Redesigning a minibinder for a Papilionidae salivary secreted peptide

The target is a salivary secreted peptide from Papilionidae: MASKGILLAAICIFYLATQVQGNGDLTAGYTYGATKIHHEIYTKKALPLQKRVEEIEIKAPHNKTIQAVVVKDLKGNGESYIKRGGIGMDSVTLKLKSEKGHGFKFSVDVYA

The starting minibinder is: NEEQERKILEMMFMIMMEQYQQAKEVYQRMLRRNKGGKNAKRIKKLKKQLRIQKIQIKILMMLLMQ

Predicted starting complex, target first:
């Protein structure tokens, strides 16, 4: 029988492209069934009266798409977001920012 | 078939549990870092999202128990 559970689950999957944003913390997608293709910690020192900014691009391997992005703000006063691409695309471009006069430290994991 | 349907439900349950845990961690970090109430709107929005996700997980769990 076409299970009620299968139908409800399929509907929930269509809404699972949920992005969770907590200023510098960002999670998108899910890691189940994917391989971590990128892990790096990005650091910039504080400079007076300056916001620190870095833009990074992560490309999925051949014939794969980005499935999850996990950014953890290790200092807690930054901001991160997806600028281009993302879940379901060949690549993702992330923007990492600090507050004026502060540095940043972000852990970036990407899965595909 | 019924076995494949159950495996799909289990996979979805695992995915939703992962997403709930990730969102909960972000929520907890925002609570700890929300000095002066600057992030009150985002915290409220995330709390609502966690409630919805928890309900979805409970529904999936009940379906798996059948």

Every binding outcome here is computed from predicted structures, and nothing is measured.

Does M14F with Q49E weaken the binder's interaction with the target? Prediction: yes, it weakens it. Binder Met14, on the first helix, rests against target Tyr32, while binder Gln49, on the second, grazes target Thr18, Gln19 and Val20. The variant cannot be placed reliably, so the cause is unclear. Mutations carry forward only when predicted binding improves, which leaves the starting sequence as the working design.

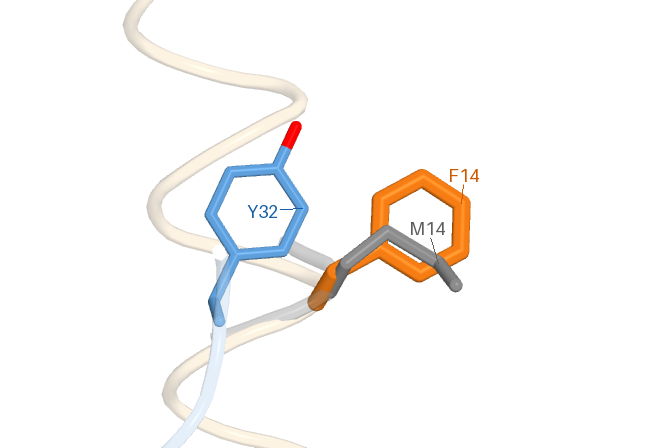
M14F beside target Tyr32, with the old side chain gray, the new one orange and the target blue. These views use one predicted model apiece and draw its polar contacts as dashes; the text follows the consensus of the predictions, so the two can differ.

Does L9M with M30V make a stronger binder, a weaker binder, or no change? Prediction: a much weaker binder. Binder Leu9 brushes Gly5 and Ala9 in the target's helix, and binder Met30 meets Gly22 in a target loop. Both replacements remain hydrophobic, yet no dependable complex emerges. These modest contacts do not explain so large a loss.

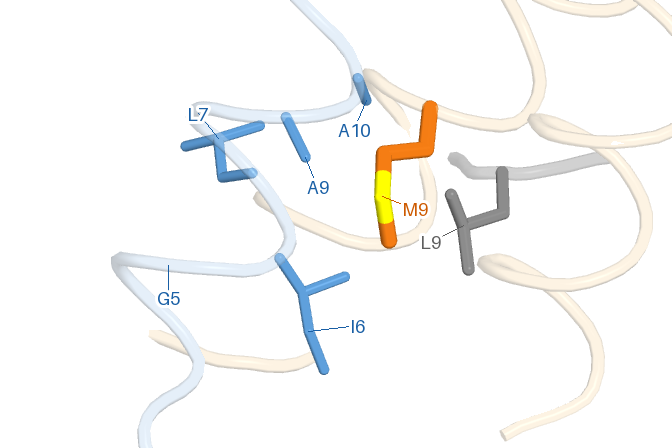
L9M near target Gly5, Ile6 and Ala9.

Does the design with E18H and Q19I bind better or worse than the working design? Prediction: far worse; binding drops sharply. Binder Glu18 hydrogen-bonds to the backbone of target Thr31 and Tyr32, and binder Gln19 to that of target Leu16 and Gly29. Isoleucine's side chain cannot hydrogen-bond, and histidine lacks glutamate's carboxylate. The variant's position is uncertain, but a disrupted polar network is a plausible cause.

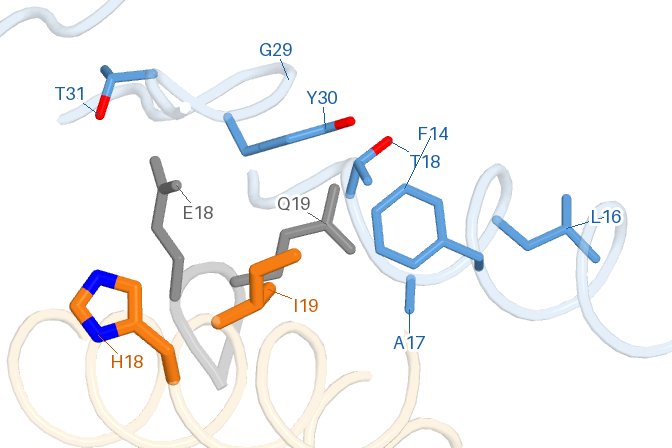
E18H and Q19I among target Leu16, Gly29, Tyr30 and Thr31.

Would E18D, R29E and L63E leave the design binding any differently? Prediction: yes, far more weakly, with no trustworthy docked arrangement. Aspartate shortens the reach of binder position 18 toward the target backbone. Binder Arg29 forms a salt bridge with target Asp25, which glutamate would tend to repel, and L63E puts a charge where leucine meets target Gly5. Any of the three could contribute.

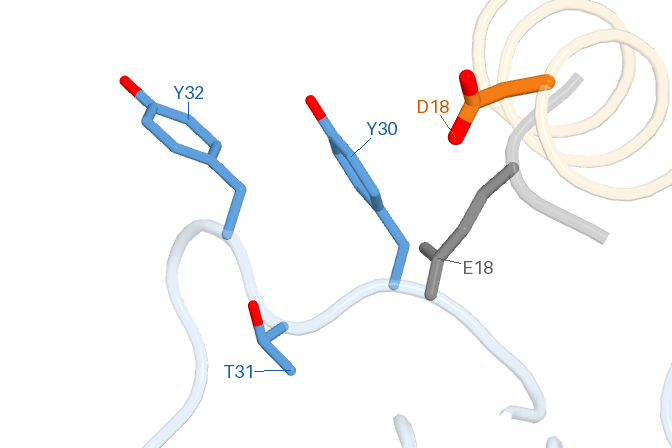
E18D beside target Tyr30, Thr31 and Tyr32.

Is it true that M12L with L63M would impair recognition of the target? Prediction: not true; recognition stays about steady. Binder Met12 lies against target Ala9 and Ile13, whereas leucine there meets target Ala10 and Phe14. Binder Met63 only skims target Ala9, and binder Ile8 picks up target Leu7. One set of hydrophobic contacts seems to substitute for another, and neither mutation is kept.

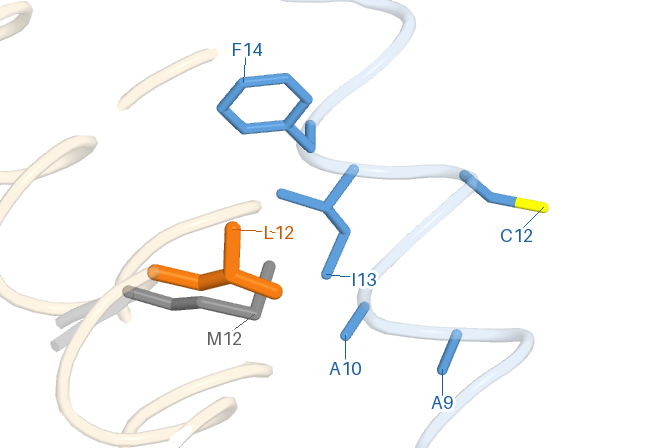
M12L among target Ala9, Ala10, Ile13 and Phe14.

In terms of binding, is R29D with L63R an improvement or a regression? Prediction: a large regression. Aspartate replaces the binder arginine that pairs with target Asp25, and arginine replaces the binder leucine beside target Gly5. No reliable binding mode appears, so repulsion at the first site and a poorly accommodated charge at the second are both only inferences.

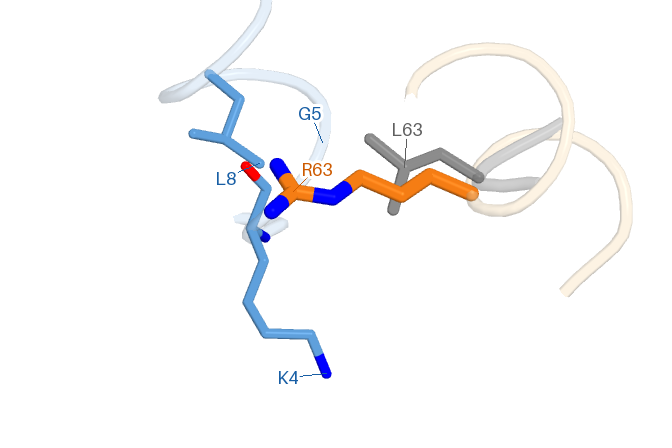
L63R, overlaid on the working design's pose, near target Lys4, Gly5 and Leu8.

Does M14V with Q56K weaken the interaction? Prediction: no, it is essentially unaffected. Valine at binder position 14 preserves the contact with target Tyr32 despite its smaller size. Binder Gln56 hardly reaches target Cys12, while lysine leans on target Ile13, presumably through its hydrocarbon stem. The new contact brings no evident advantage, and the working design stands.

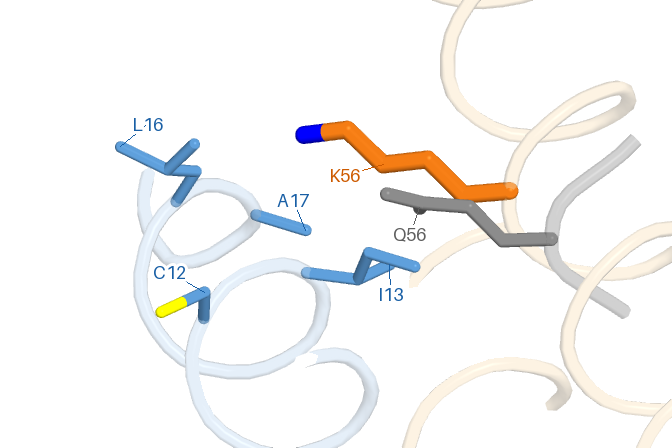
Q56K near target Cys12, Ile13 and Leu16.

Where does the design with I15W, A23V and R29H belong: stronger binder, weaker binder, or no change? Prediction: much weaker binder. Binder Ile15 nestles against target Tyr30 and Tyr32, and binder Ala23 against target Val20. Larger side chains may crowd both sites, while the mostly neutral histidine is a poor salt-bridge partner for target Asp25. The modelled complex is too uncertain to separate these possibilities.

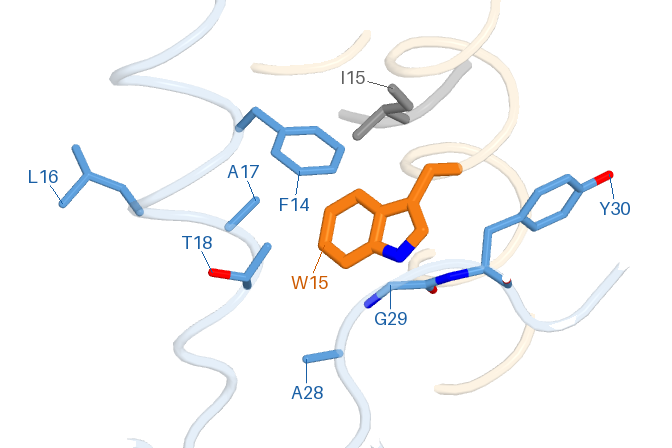
I15W among target Phe14, Leu16 and Tyr30.

Does the design with L9F, M11L and A23E bind better or worse? Prediction: much worse, and it finds no convincing position on the target. Phenylalanine adds bulk near target Gly5 and Ala9, and leucine reshapes the binder side chain touching target Tyr32. Glutamate puts a charge where binder Ala23 meets hydrophobic target Val20, a likely mismatch, although it is not tested alone.

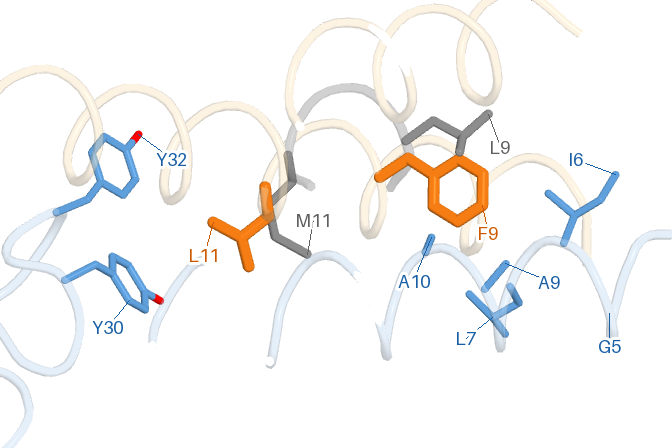
L9F and M11L with target Gly5, Ala9, Tyr30 and Tyr32.

Would M11I, Q19K and N39S change how the design binds? Prediction: yes, it binds more weakly. Binder Ile11 retains target Tyr32. Binder Lys19 keeps the backbone hydrogen bond to target Gly29 but loses target Leu16, and the shorter Ser39 gives up a hydrogen bond to target Asn23. The whole binder also shifts, and its Ile15 parts from target Tyr32, so several small losses may be adding up.

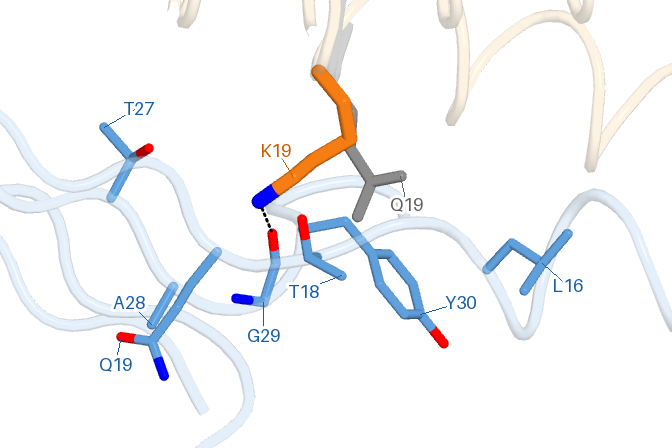
Q19K near target Leu16, Thr27 and Gly29.

Q22S with R33Y would impair recognition of the target: true? Prediction: true, and severely. Binder Gln22 sits against Thr27 on a target strand. Binder Arg33 makes a salt bridge with target Asp25, hydrogen-bonds to the backbone of target Asp73 and touches target Gly76. The variant has no well-defined fit, perhaps because serine is too short or because tyrosine cannot supply the positive charge.

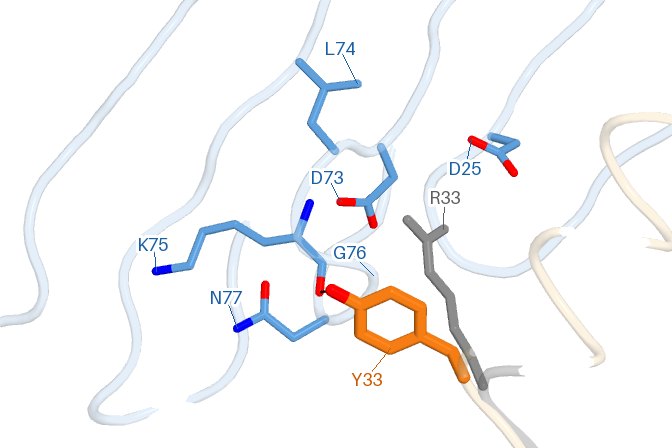
R33Y beside target Asp25, Asp73 and Gly76.

Is E5D with Q19E an improvement or a regression over the working design? Prediction: a steep regression, with no credible placement. E5D shortens the binder side chain resting on target Ile6. Q19E preserves shape but removes the amide that can donate hydrogen bonds to the backbone of target Leu16 and Gly29. That suggests binder position 19 needs a donor, though E5D may share the blame.

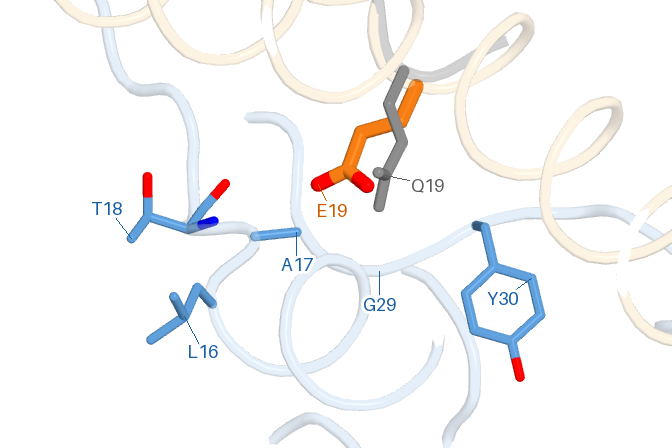
Q19E near target Leu16, Gly29 and Tyr30.

Do Q22M, M30A and Q56M weaken the interaction? Prediction: no, the interaction tightens. Binder Met22 keeps the contact with target Thr27, and binder Met56 settles against target Cys12, which glutamine only grazes. Binder Ala30 lets go of target Gly22, while binder Arg42 gains a backbone hydrogen bond to target Gln21. Methionine may suit these surfaces better than a polar amide, but no single mutation can be credited. All three enter the working design.

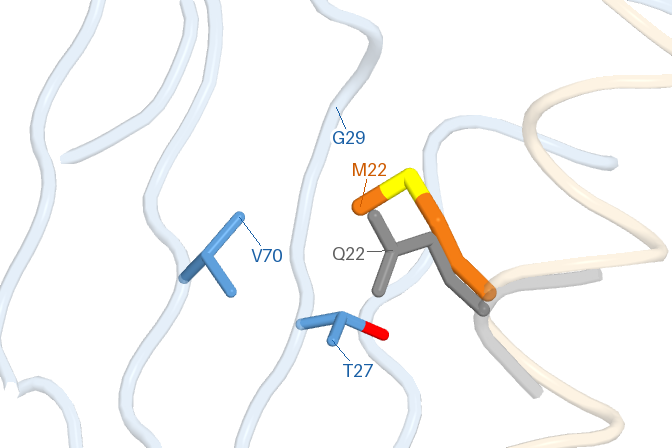
Q22M with target Thr27, Gly29 and Val70.

Does R29I with R42K give a stronger binder, a weaker binder, or no change? Prediction: a weaker binder. Binder Arg29 holds both target Asp25 and the backbone of target Asp73, whereas isoleucine scarcely reaches Asp25. At binder position 42, lysine trades contacts with target Gln21 and Gly22 for a hydrogen bond to target Asn23. The lost salt bridge probably contributes, and both arginines stay.

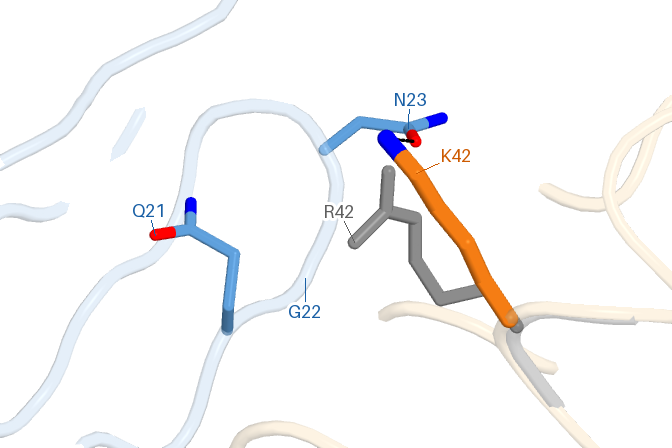
R42K beside target Gln21, Gly22 and Asn23.

Does the design with I15R and Q49K bind better or worse than the working design? Prediction: far worse. Arginine replaces the binder's compact hydrophobic contact with target Tyr30 and Tyr32, and lysine adds another charge near target Thr18, Gln19 and Val20. The new contacts cannot be assigned with confidence, but forcing a long, charged side chain into the isoleucine's place could be costly.

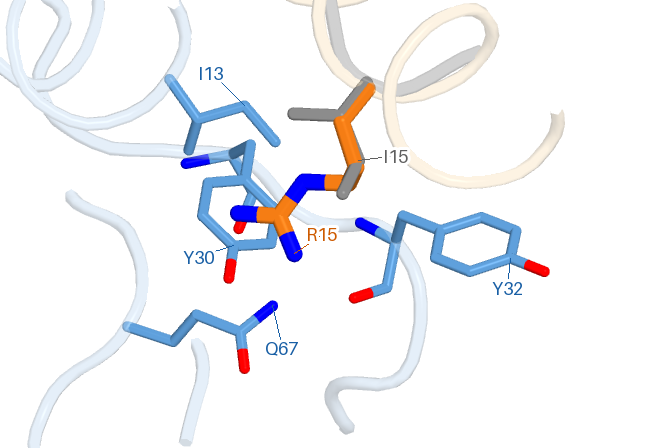
I15R, overlaid on the working design's pose, near target Ile13, Tyr30 and Tyr32.

Would M14K with Q53M leave the design binding any differently? Prediction: yes, more strongly. Binder position 14 now has no lasting target contact as either methionine or lysine. Binder Gln53 is similarly idle, but methionine there reaches target Tyr15, whose aromatic ring is a plausible hydrophobic partner. Meanwhile, binder Glu5 gains hydrogen bonds to target Ser3 and Gly5, and binder Glu18 loses some contact with target Tyr30 and Thr31. Both mutations carry forward.

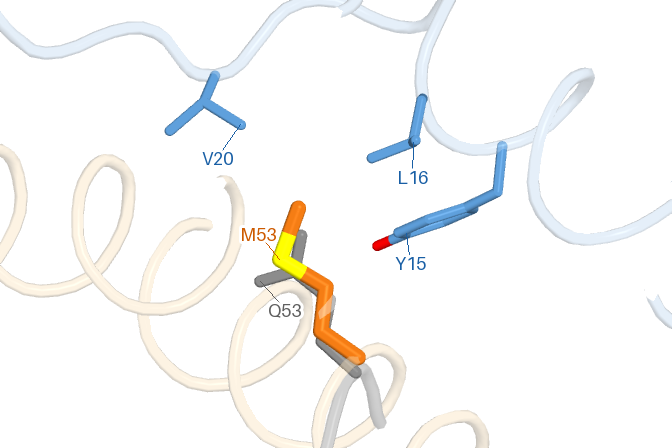
Q53M near target Tyr15, Leu16 and Val20.

Is it true that R42L, I59V and L60M would impair recognition? Prediction: not true; recognition holds roughly level. Binder Leu42 touches target Gly22 but lacks arginine's hydrogen bonds to that loop. Binder position 59 moves from target Leu8 to Ile11, while position 60 stays on Leu8. New contacts between binder Met16 and target Tyr15 may offset the lost bonds. The working design is unchanged.

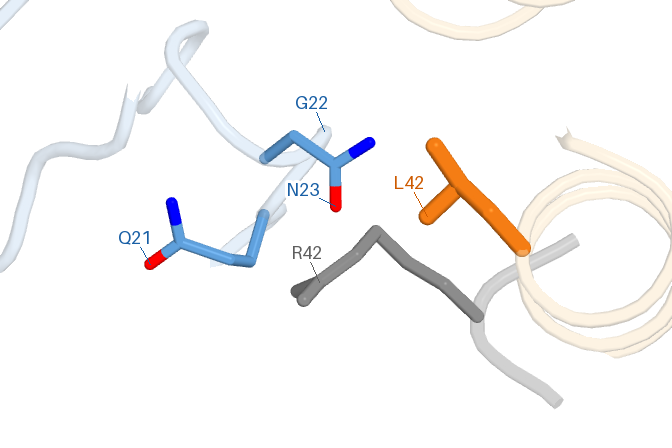
R42L beside target Gln21, Gly22 and Asn23.

For binding, is Q19R with L46I an improvement or a regression? Prediction: an improvement. Like glutamine, binder Arg19 touches target Leu16 and bonds to the backbone of target Gly29, but it adds hydrogen bonds to target Thr18 and Thr27. Its length and multiple donors appear well suited to this stretch of backbone. Binder Ile46 also sits firmly against target Val20 and Gln21, which leucine only brushes. Either mutation could drive the gain, and both are kept.

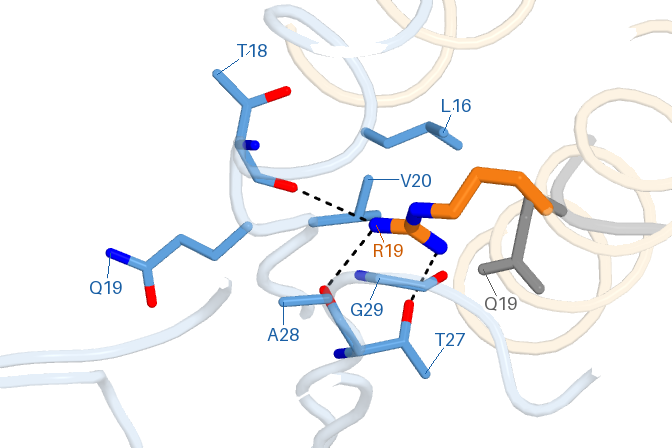
Q19R among target Leu16, Thr18, Thr27 and Gly29.

Does R42K with L60V weaken the interaction? Prediction: yes, greatly. Binder Lys42 touches target Asn23 but gives up arginine's hydrogen bond to target Gln21. The shorter binder Val60 leaves target Leu8, and binder Leu9, Met12 and Ile15 each lose a contact with the target's helix. Looser packing along that helix may explain the drop, and neither mutation is retained.

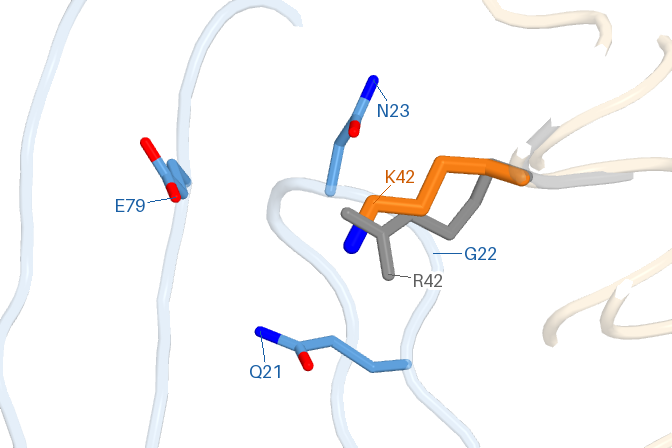
R42K with target Gln21, Gly22, Asn23 and Glu79.

The best design, predicted to bind far better than the start and with a confidently modelled interface, carries M14K, Q19R, Q22M, M30A, L46I, Q53M and Q56M: NEEQERKILEMMFKIMMERYQMAKEVYQRALRRNKGGKNAKRIKKIKKQLRIMKIMIKILMMLLMQ

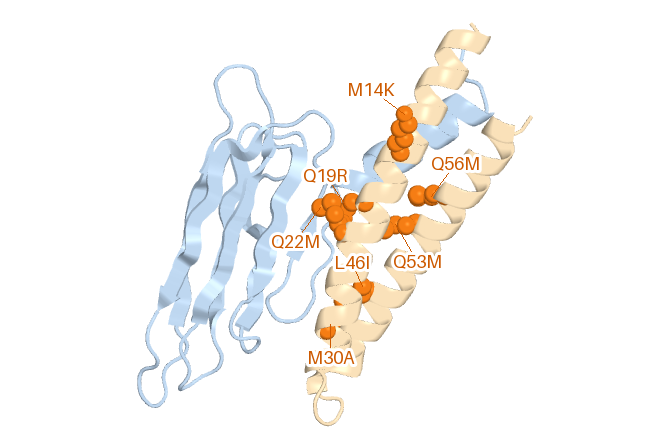
The final complex, with the target pale blue, the binder pale orange and the mutated side chains as orange spheres.

Against the target's helix, the predictions favor hydrophobic side chains. Binder Met12, Ile15 and Met16 cover target Ala9, Cys12, Ile13 and Leu16, with Ile15 also reaching target Tyr30. From the binder's second helix, Ile52, Met53 and Met56 meet target Tyr15, while Ile59 and Leu60 meet target Leu8. Further along, binder Ala23, Val26 and Ile46 surround target Val20, and binder Met22 lies on target Thr27.

Elsewhere on the target's strands and loops, the predictions favor well-placed polar groups. Binder Glu18 bonds to target Thr31 and Tyr32, and binder Arg19 to target Thr18, Thr27 and Gly29. Positive charge alone may not suffice at position 19, since the design with lysine there fares worse. Binder Arg29 and Arg33 both pair with target Asp25. Binder Arg42 appears more negotiable, as a design with leucine holds level, although both designs with lysine lose ground.

The predictions argue against replacing binder Glu18, Arg29 or Arg33, removing the hydrogen-bond donor at position 19, adding bulk or charge at 15 or 23, placing a charge at 63, or shortening 60. Because every design changes several residues at once, these preferences are inferred from combinations.